# Side-chain swaps in a minibinder against a PepSY domain-containing protein

The target is a PepSY domain-containing protein from unclassified Nitrososphaerota.

Target sequence: MTKDRGEGELFSKQTDASKVKDIARKFFQYNYSACSIESATLQNNTWSVKALVTLFGQHSDKTLVIDSKTGRIIN

Starting minibinder sequence: SEIQKYFNQIKKLWSQLDKNPKDKKIIKKIINTLKKMKELRDGDSLFFEEPIRDFIIQLKNAASKNDDKEIAKLLLEAKKVAEEVVEEIEKQNQ

Predicted structure:
């Protein structure tokens, strides 16, 4: 906990789980009909965000990989 | 973006086809929309590769389940054009 006061160091703690979930949600909402974030797991300085997405009436599991230092989507 | 606009049209047309599964005009509109997507030079196109691959799966499944030969053939034509869209996206982003 601790960085809610961060001003330019939002990535000083390598983008926390809440922020990466928001990044993934916006990414999937751009081209999928529905999105539910299931988990975000940090490993080897990368976030793996698992989501259940809906498209063409079908559900599928997708994983988005996000750089913990920059918040950029690596995929 | 222009590719997002066309992909939204695909989602709408697919929903309409679900309600009218024998309507060949809807499938032909899907084919024409995919052809327009194929010609795009859109910076967002890479973000649509996986969603279009998901659509390809749905087209294959729908064609395999359809008893009407003409409708199945049109669905397979749509699948082929969608595959060409994916190939073009990959080509533009290599």
């Amino acid at each position: 906990m601790t960085k809610d006061r961060g001003e330019g160091e939002l990535f000083s703690k390598q983008t926390d789980a809440s922020k990466v979930k928001d990044i993934a949600r916006k990414f999937f909402q751009y081209n999928y009909s529905a999105c539910s974030i299931e988990s975000a797991t940090l490993q080897n300085n990368t976030w793996s965000v698992k989501a259940l997405v809906t498209l063409f009436g079908q559900h599928s599991d997708k994983t988005l990989v996000i750089d913990s230092k920059t918040g950029r989507i690596i995929n | 973006s222009e590719i997002q606009k066309y992909f939204n049209q695909i989602k709408k047309l697919w929903s309409q086809l679900d309600k009218n599964p024998k309507d060949k005009k809807i499938i032909k509109k899907i084919i024409n929309t995919l052809k327009k997507m194929k010609e795009l030079r859109d910076g967002d196109s890479l973000f649509f590769e996986e969603p279009i691959r998901d659509f390809i799966i749905q087209l294959k499944n729908a064609a395999s389940k359809n008893d009407d030969k003409e409708i199945a053939k049109l669905l397979l034509e749509a699948k082929k054009v969608a595959e060409e869209v994916v190939e073009e996206i990959e080509k533009q982003n290599q």

All structures and effects on binding described here are computed, not measured.

## 1. S1L/F55Q

The S1L/F55Q mutant scores below the starting design, which remains the reference. In that design, binder Ser1 hydrogen-bonds to target Tyr30, and Phe55, on the binder's third helix, rests against target Phe56. The mutant cannot be placed reliably on the target. Removing a hydroxyl or setting a polar amide beside an aromatic ring could each be costly, and the pair does not separate them.

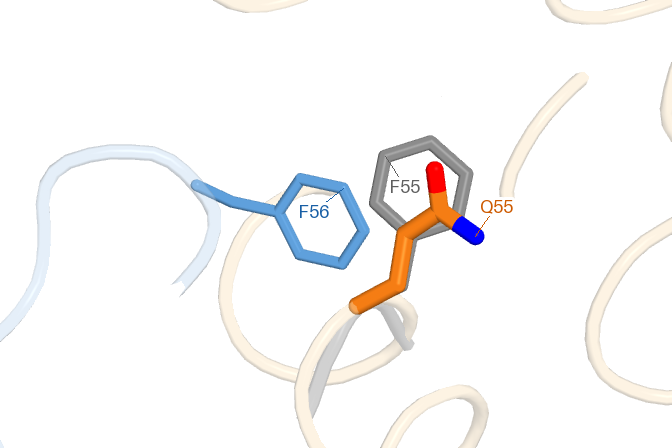
The F55Q swap beside target Phe56, with the old side chain in gray, the new one in orange and the target in blue. Throughout, dashed lines are the polar contacts of just the one model drawn; the text goes by what most predictions agree on, which may be fewer bonds.

## 2. E39N

With E39N, predicted binding is essentially unchanged, and the swap is not kept. Position 39 lies on the binder's second helix, where neither glutamate nor asparagine makes a lasting contact with the target. That probably explains why losing the charge matters so little.

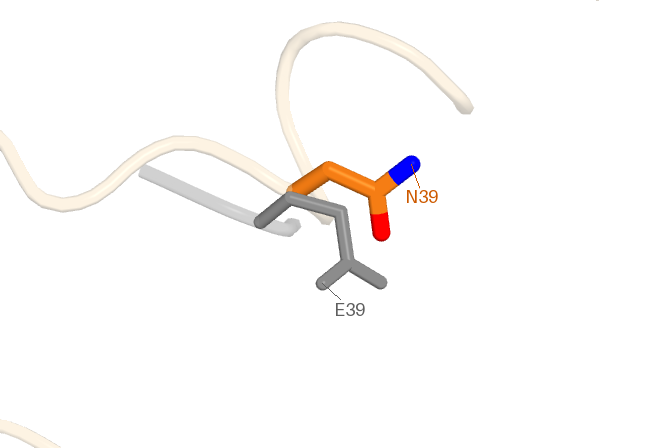
The E39N swap, with no target residue near enough to be drawn.

## 3. F7Y

F7Y is predicted to diminish binding and is dropped. Phe7, on the binder's first helix, lies against target Leu55 and Phe56, whereas the tyrosine mutant has no dependable bound structure. The only addition is a hydroxyl, which suggests that this nonpolar patch lacks either room or a hydrogen-bonding partner for it.

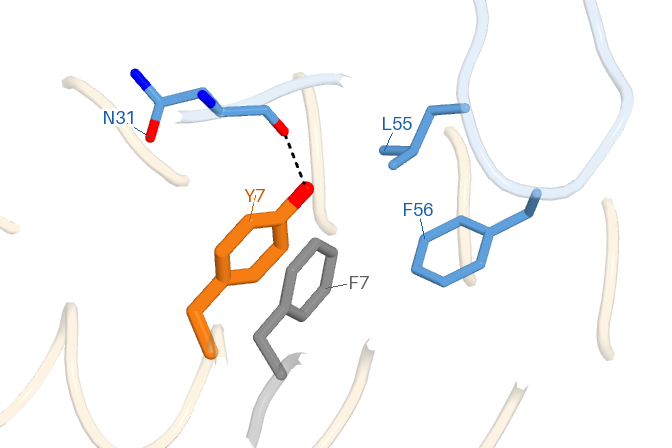
The F7Y swap near target Asn31, Leu55 and Phe56.

## 4. E50A

E50A scores level with the reference, so glutamate stays. On the binder's third helix, Glu50 forms a salt bridge with target Lys62, while alanine only grazes Lys62 and Tyr32. The bridge appears dispensable, perhaps because binder Asp54 also pairs with that lysine in the reference. New hydrogen bonds from binder Gln4 and Lys11 to target Asn31 may also compensate.

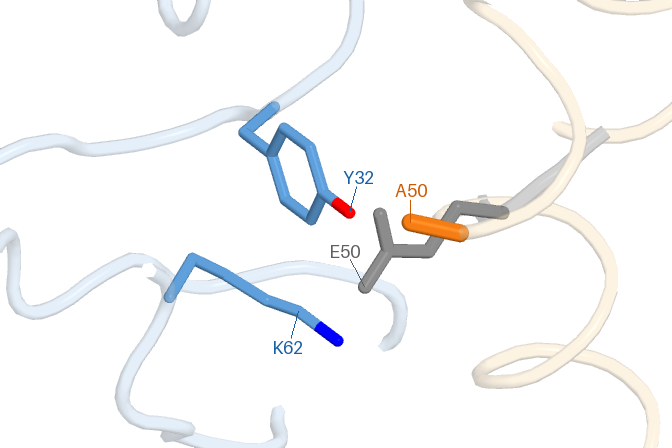
The E50A swap near target Tyr32 and Lys62.

## 5. I10V

I10V makes little difference to predicted binding and is not adopted. Both isoleucine and the shorter valine reach target Phe56 from the first helix, although binder Gln58 loses its contact with that ring in the mutant. Either branched, nonpolar side chain seems adequate.

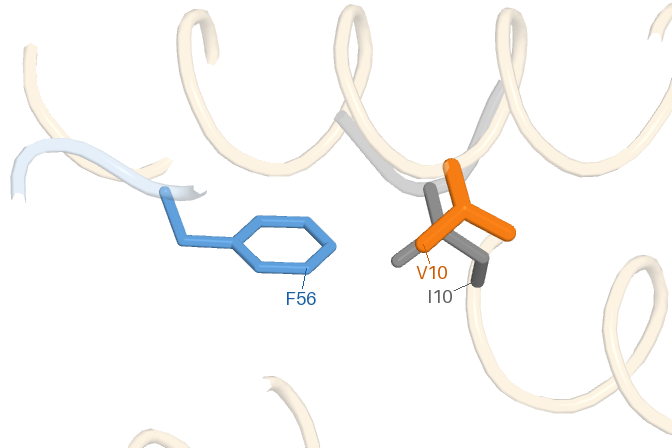
The I10V swap beside target Phe56.

## 6. Q4H/F55L

Q4H/F55L outperforms the reference in silico and takes its place. Like the glutamine before it, binder His4 lies against target Tyr30 and hydrogen-bonds to its backbone. Binder Leu55 preserves the nonpolar contact with target Phe56, and binder Lys11 gains a hydrogen bond to the backbone of target Asn31. A subtly better fit is plausible, but neither swap can be credited alone.

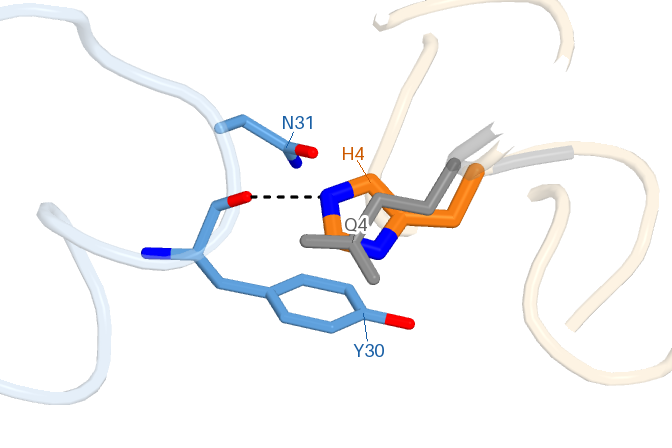
The Q4H swap near target Tyr30 and Asn31.

## 7. L55K

Predicted binding is much weaker with L55K, and leucine is retained. The swap replaces the binder's hydrocarbon contact to target Phe56 with a flexible, charged side chain, and no convincing complex emerges. Together with the earlier glutamine mutant, this suggests that binder position 55 needs to be nonpolar.

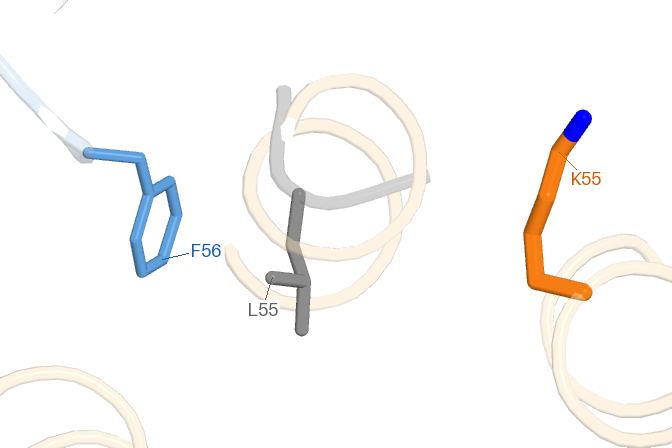
The L55K swap beside target Phe56, with the mutant superimposed on the reference's pose.

## 8. F47L

F47L is predicted to boost binding, and the mutant becomes the reference. From the binder's third helix, Phe47 touches target Phe27 and makes a backbone hydrogen bond to target Asn31. Leucine keeps both interactions and also meets target Tyr30. The smaller, more flexible side chain may settle against the two target rings more easily than a third ring does.

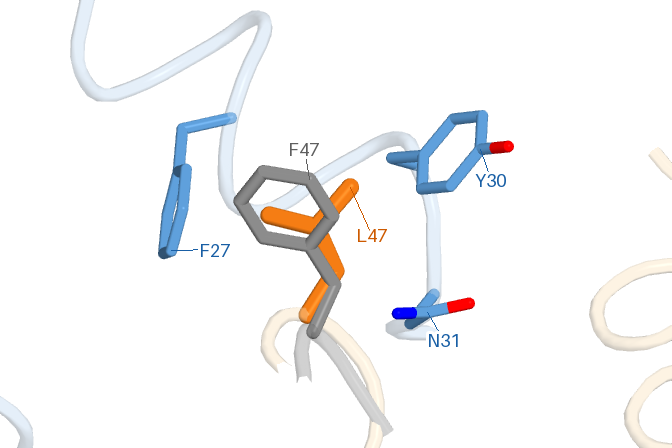
The F47L swap near target Phe27, Tyr30 and Asn31.

## 9. D44E/F48H

The D44E/F48H mutant scores far below the reference and is set aside. Binder Asp44 only brushes target Tyr30 at this stage, and Glu44 finds no stable partner. Next to it on the third helix, Phe48 covers target Tyr30 and Asn31, whereas His48 contacts target Phe27 instead. Binder His4, Phe7 and Lys11 also lose interactions with Tyr30 or Asn31, though His4 gains a bond to Asn31. Position 48 is the likelier cause, but this pair cannot establish it.

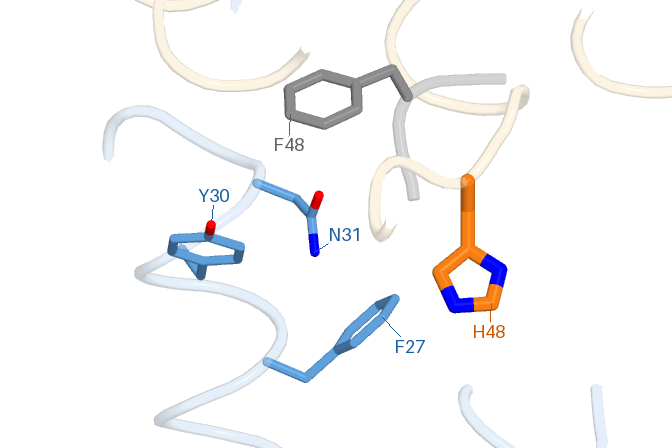
The F48H swap near target Phe27, Tyr30 and Asn31.

## 10. K11V/Q58A

K11V/Q58A underperforms badly in silico, and the reference stands. Binder Lys11 does two jobs, lying along target Leu55 and Phe56 while hydrogen-bonding to the backbone of target Asn31. Binder Gln58 touches target Phe56 and the target's own Gln58. With both shortened, the binding mode becomes uncertain. Valine has neither lysine's reach nor its amine, which offers one explanation.

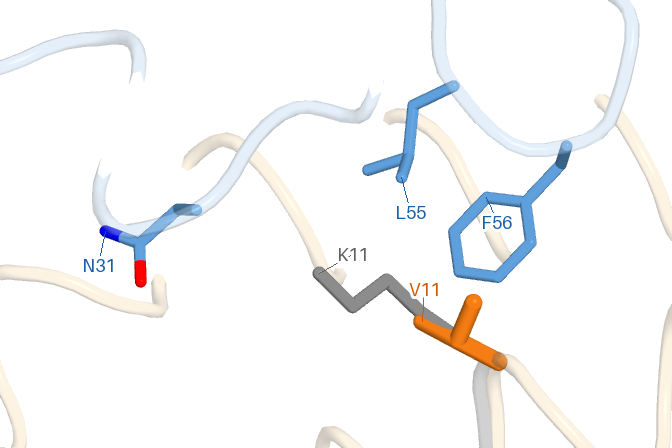
The K11V swap near target Asn31, Leu55 and Phe56.

## 11. F7T/L47I

F7T/L47I is predicted to diminish binding sharply, so neither swap is kept. In the reference, binder Phe7 spans target Asn31, Leu55 and Phe56, and binder Leu47 meets target Phe27 and Tyr30. The mutant yields no trustworthy pose. Threonine removes most of the nonpolar surface at position 7, and both new residues branch close to the backbone, which suits a helix less well. Either swap could be responsible.

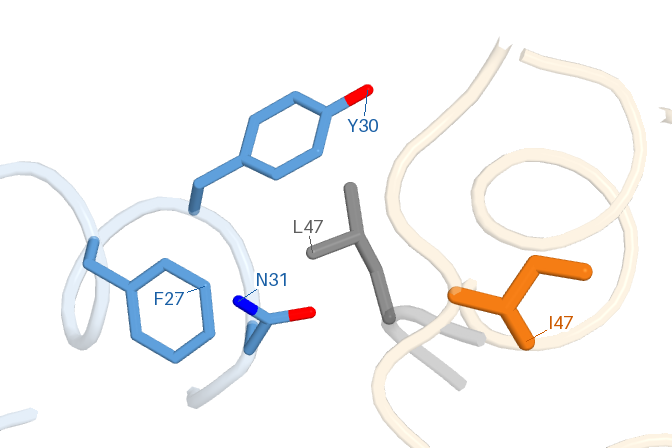
The L47I swap near target Phe27, Tyr30 and Asn31.

## 12. W14F/D44E

With W14F/D44E, predicted binding is stronger, and both swaps enter the reference. Phe14, on the binder's first helix, keeps tryptophan's contact with target Phe56 but gives up its hydrogen bond to that residue's backbone. Binder Glu44, one carbon longer than aspartate, now lies against target Tyr30 and hydrogen-bonds to it. The extra reach may help, although the individual contributions are unresolved.

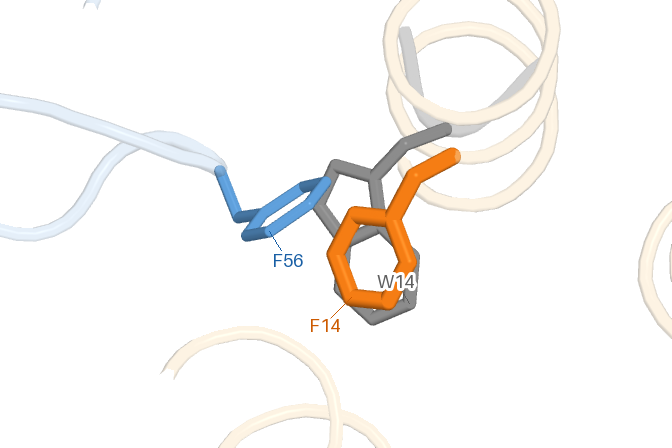
The W14F swap beside target Phe56.

## 13. Q58A/E90K

Q58A/E90K scores above the reference and replaces it. Binder Ala58 still touches target Phe56, and target Gln58 now hydrogen-bonds to the binder's backbone at positions 54 and 58, as well as to binder Asn61. Binder His4 gains a bond to target Asn31. Position 90, on the fourth helix, makes no persistent target contact with either charge.

The small alanine may give the target's glutamine access to the helix, though an indirect effect of Lys90 cannot be excluded. Its acceptance here also points to K11V as the likelier problem in mutant 10.

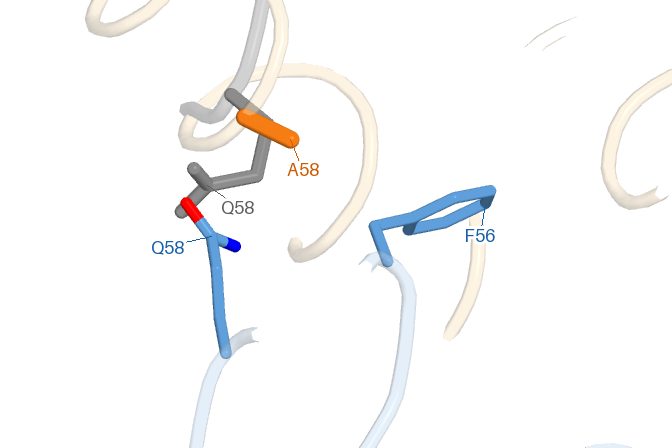
The Q58A swap near target Phe56 and Gln58.

## 14. F48H

On its own, F48H greatly underperforms the reference in silico and is discarded. Histidine again contacts target Phe27 in place of Tyr30 and Asn31, and binder His4, Phe7 and Lys11 each lose an interaction with one of those two residues. The smaller, more polar ring apparently cannot support this cluster as phenylalanine does. This swap could therefore account for the result of mutant 9.

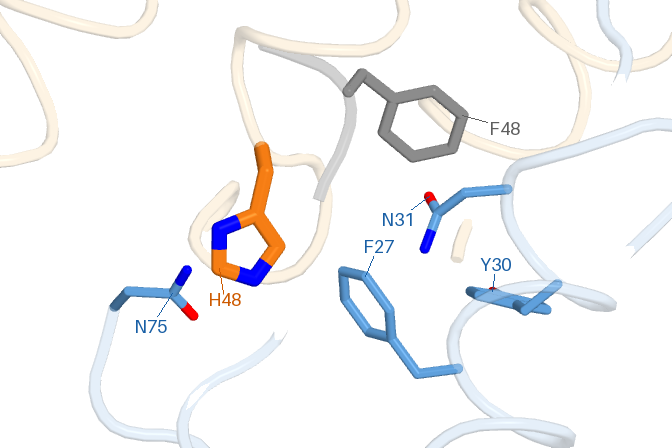
The F48H swap near target Phe27, Tyr30, Asn31 and Asn75.

## 15. F14K/D54Q

Predicted binding is far weaker for F14K/D54Q, leaving the reference unchanged. Binder Lys14 still touches target Phe56, but without an aromatic face. On the third helix, Asp54 hydrogen-bonds to target Tyr32 and forms a salt bridge with target Lys62. Neutral Gln54 loses both and leans on target Leu55, keeping its backbone bond to target Gln58. Binder His4 and Lys11 also lose hydrogen bonds. Both swaps plausibly contribute.

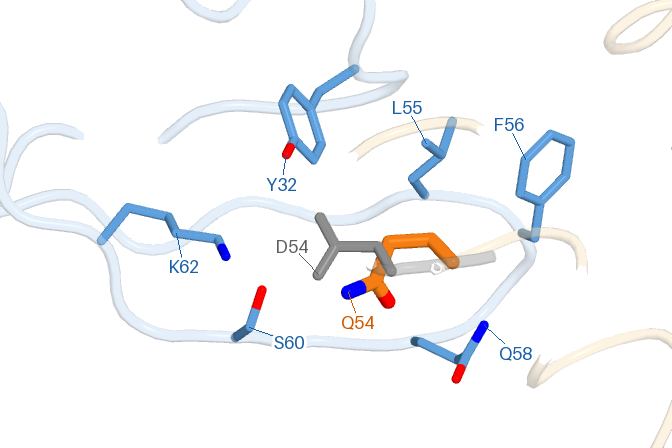
The D54Q swap near target Tyr32, Leu55, Phe56, Gln58, Ser60 and Lys62.

## 16. F48R/P51L

The F48R/P51L mutant scores below the reference and is not carried forward. Binder Arg48, like histidine, contacts target Phe27 instead of Tyr30 and Asn31, and binder His4 loses its hydrogen bonds to Tyr30. Binder Leu51 preserves proline's contacts with target Asn31 and Tyr32, while binder Glu50 gains a bond to Tyr32. The recurring pattern implicates position 48, though leucine's own effect is unknown.

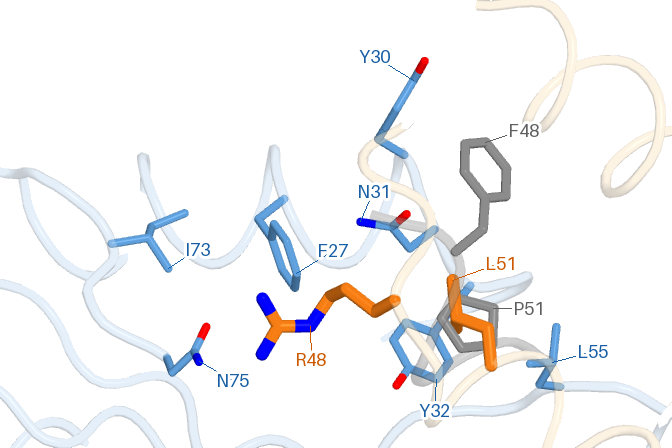
The F48R and P51L swaps near target Phe27, Tyr30, Asn31, Tyr32, Leu55, Ile73 and Asn75.

## 17. K11Y/D54Q

K11Y/D54Q is predicted to diminish binding substantially, and both swaps are dropped. Binder Tyr11 covers target Leu55 and Phe56 and reaches Ser33, but lacks lysine's bond to the backbone of target Asn31. Binder Gln54 again forfeits the links to target Tyr32 and Lys62, and binder Ile10 loses touch with Phe56. The added packing seems unable to replace these interactions. Two large setbacks involving D54Q argue for aspartate, although neither isolates it.

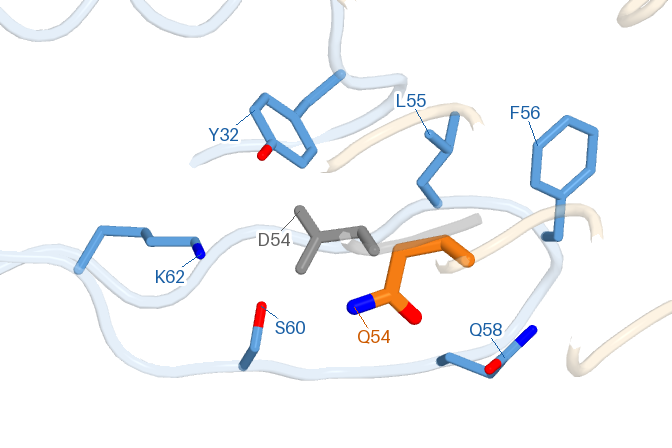
The D54Q swap near target Tyr32, Leu55, Phe56, Gln58, Ser60 and Lys62.

## 18. N8Q

N8Q outperforms the reference in silico and is adopted. On the binder's first helix, Asn8 has no consistent target contact, and the longer glutamine only skims target Tyr30 and Asn31. Binder His4 even loses hydrogen bonds to those two side chains. The contacts do not explain the gain, though glutamine is generally better suited to a helix than asparagine.

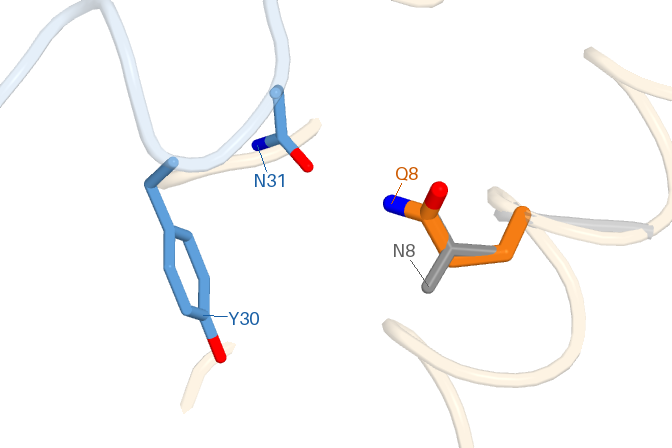
The N8Q swap near target Tyr30 and Asn31.

## 19. P51S

P51S scores well below the reference, so proline stays. Binder Pro51 nestles against target Asn31 and Tyr32, while serine touches only Tyr32. Binder Leu47 loses contact with target Tyr30, and both backbone bonds to target Gln58 disappear, although binder Gln8 gains a bond to the backbone of Tyr30. Proline's nonpolar ring, or the shape it gives the third helix, may align contacts on either side.

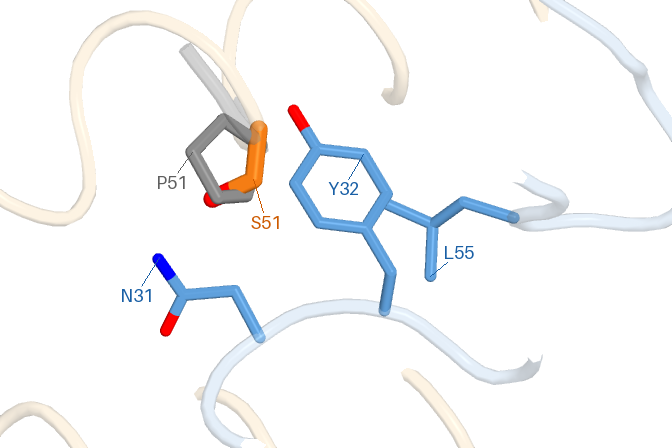
The P51S swap near target Asn31, Tyr32 and Leu55.

## The final design

Mutant 18 is the best design overall, carrying Q4H/N8Q/W14F/D44E/F47L/F55L/Q58A/E90K. Its predicted binding is much stronger than that of the starting design, and its interface is modelled with confidence.

Final sequence: SEIHKYFQQIKKLFSQLDKNPKDKKIIKKIINTLKKMKELRDGESLLFEEPIRDLIIALKNAASKNDDKEIAKLLLEAKKVAEEVVEEIKKQNQ

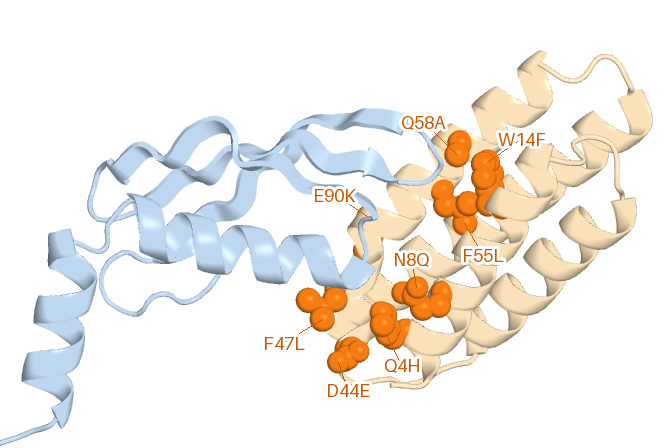
The final complex, with the target in pale blue, the binder in pale orange and side chains that differ from the start as orange spheres.

## What this target wants from a binder

The predictions favor nonpolar packing around target Leu55 and Phe56, supplied by the binder's first and third helices. Phenylalanine suits positions 7 and 14, isoleucine or valine position 10, and leucine position 55. Binder Lys11 combines this packing with a bond to the backbone of target Asn31.

Along target Phe27, Tyr30, Asn31 and Tyr32, they favor binder Leu47, Phe48 and Pro51, each supported by a single swap. Binder His4 and Glu44 add hydrogen bonds to Tyr30, and Gln8 is preferred for reasons that remain unclear.

Toward target Lys62 and Gln58, the favored arrangement is an acidic binder Asp54, which also bonds to target Tyr32, and a small Ala58 that leaves the backbone accessible. The evidence for both comes from paired swaps. The salt bridge from binder Glu50 appears optional.

The clearest binder swaps to avoid are tyrosine at 7, histidine at 48, serine at 51 and lysine at 55. Paired swaps also caution against replacing Lys11, neutralizing Asp54 or putting other polar residues at 7, 14, 48 or 55.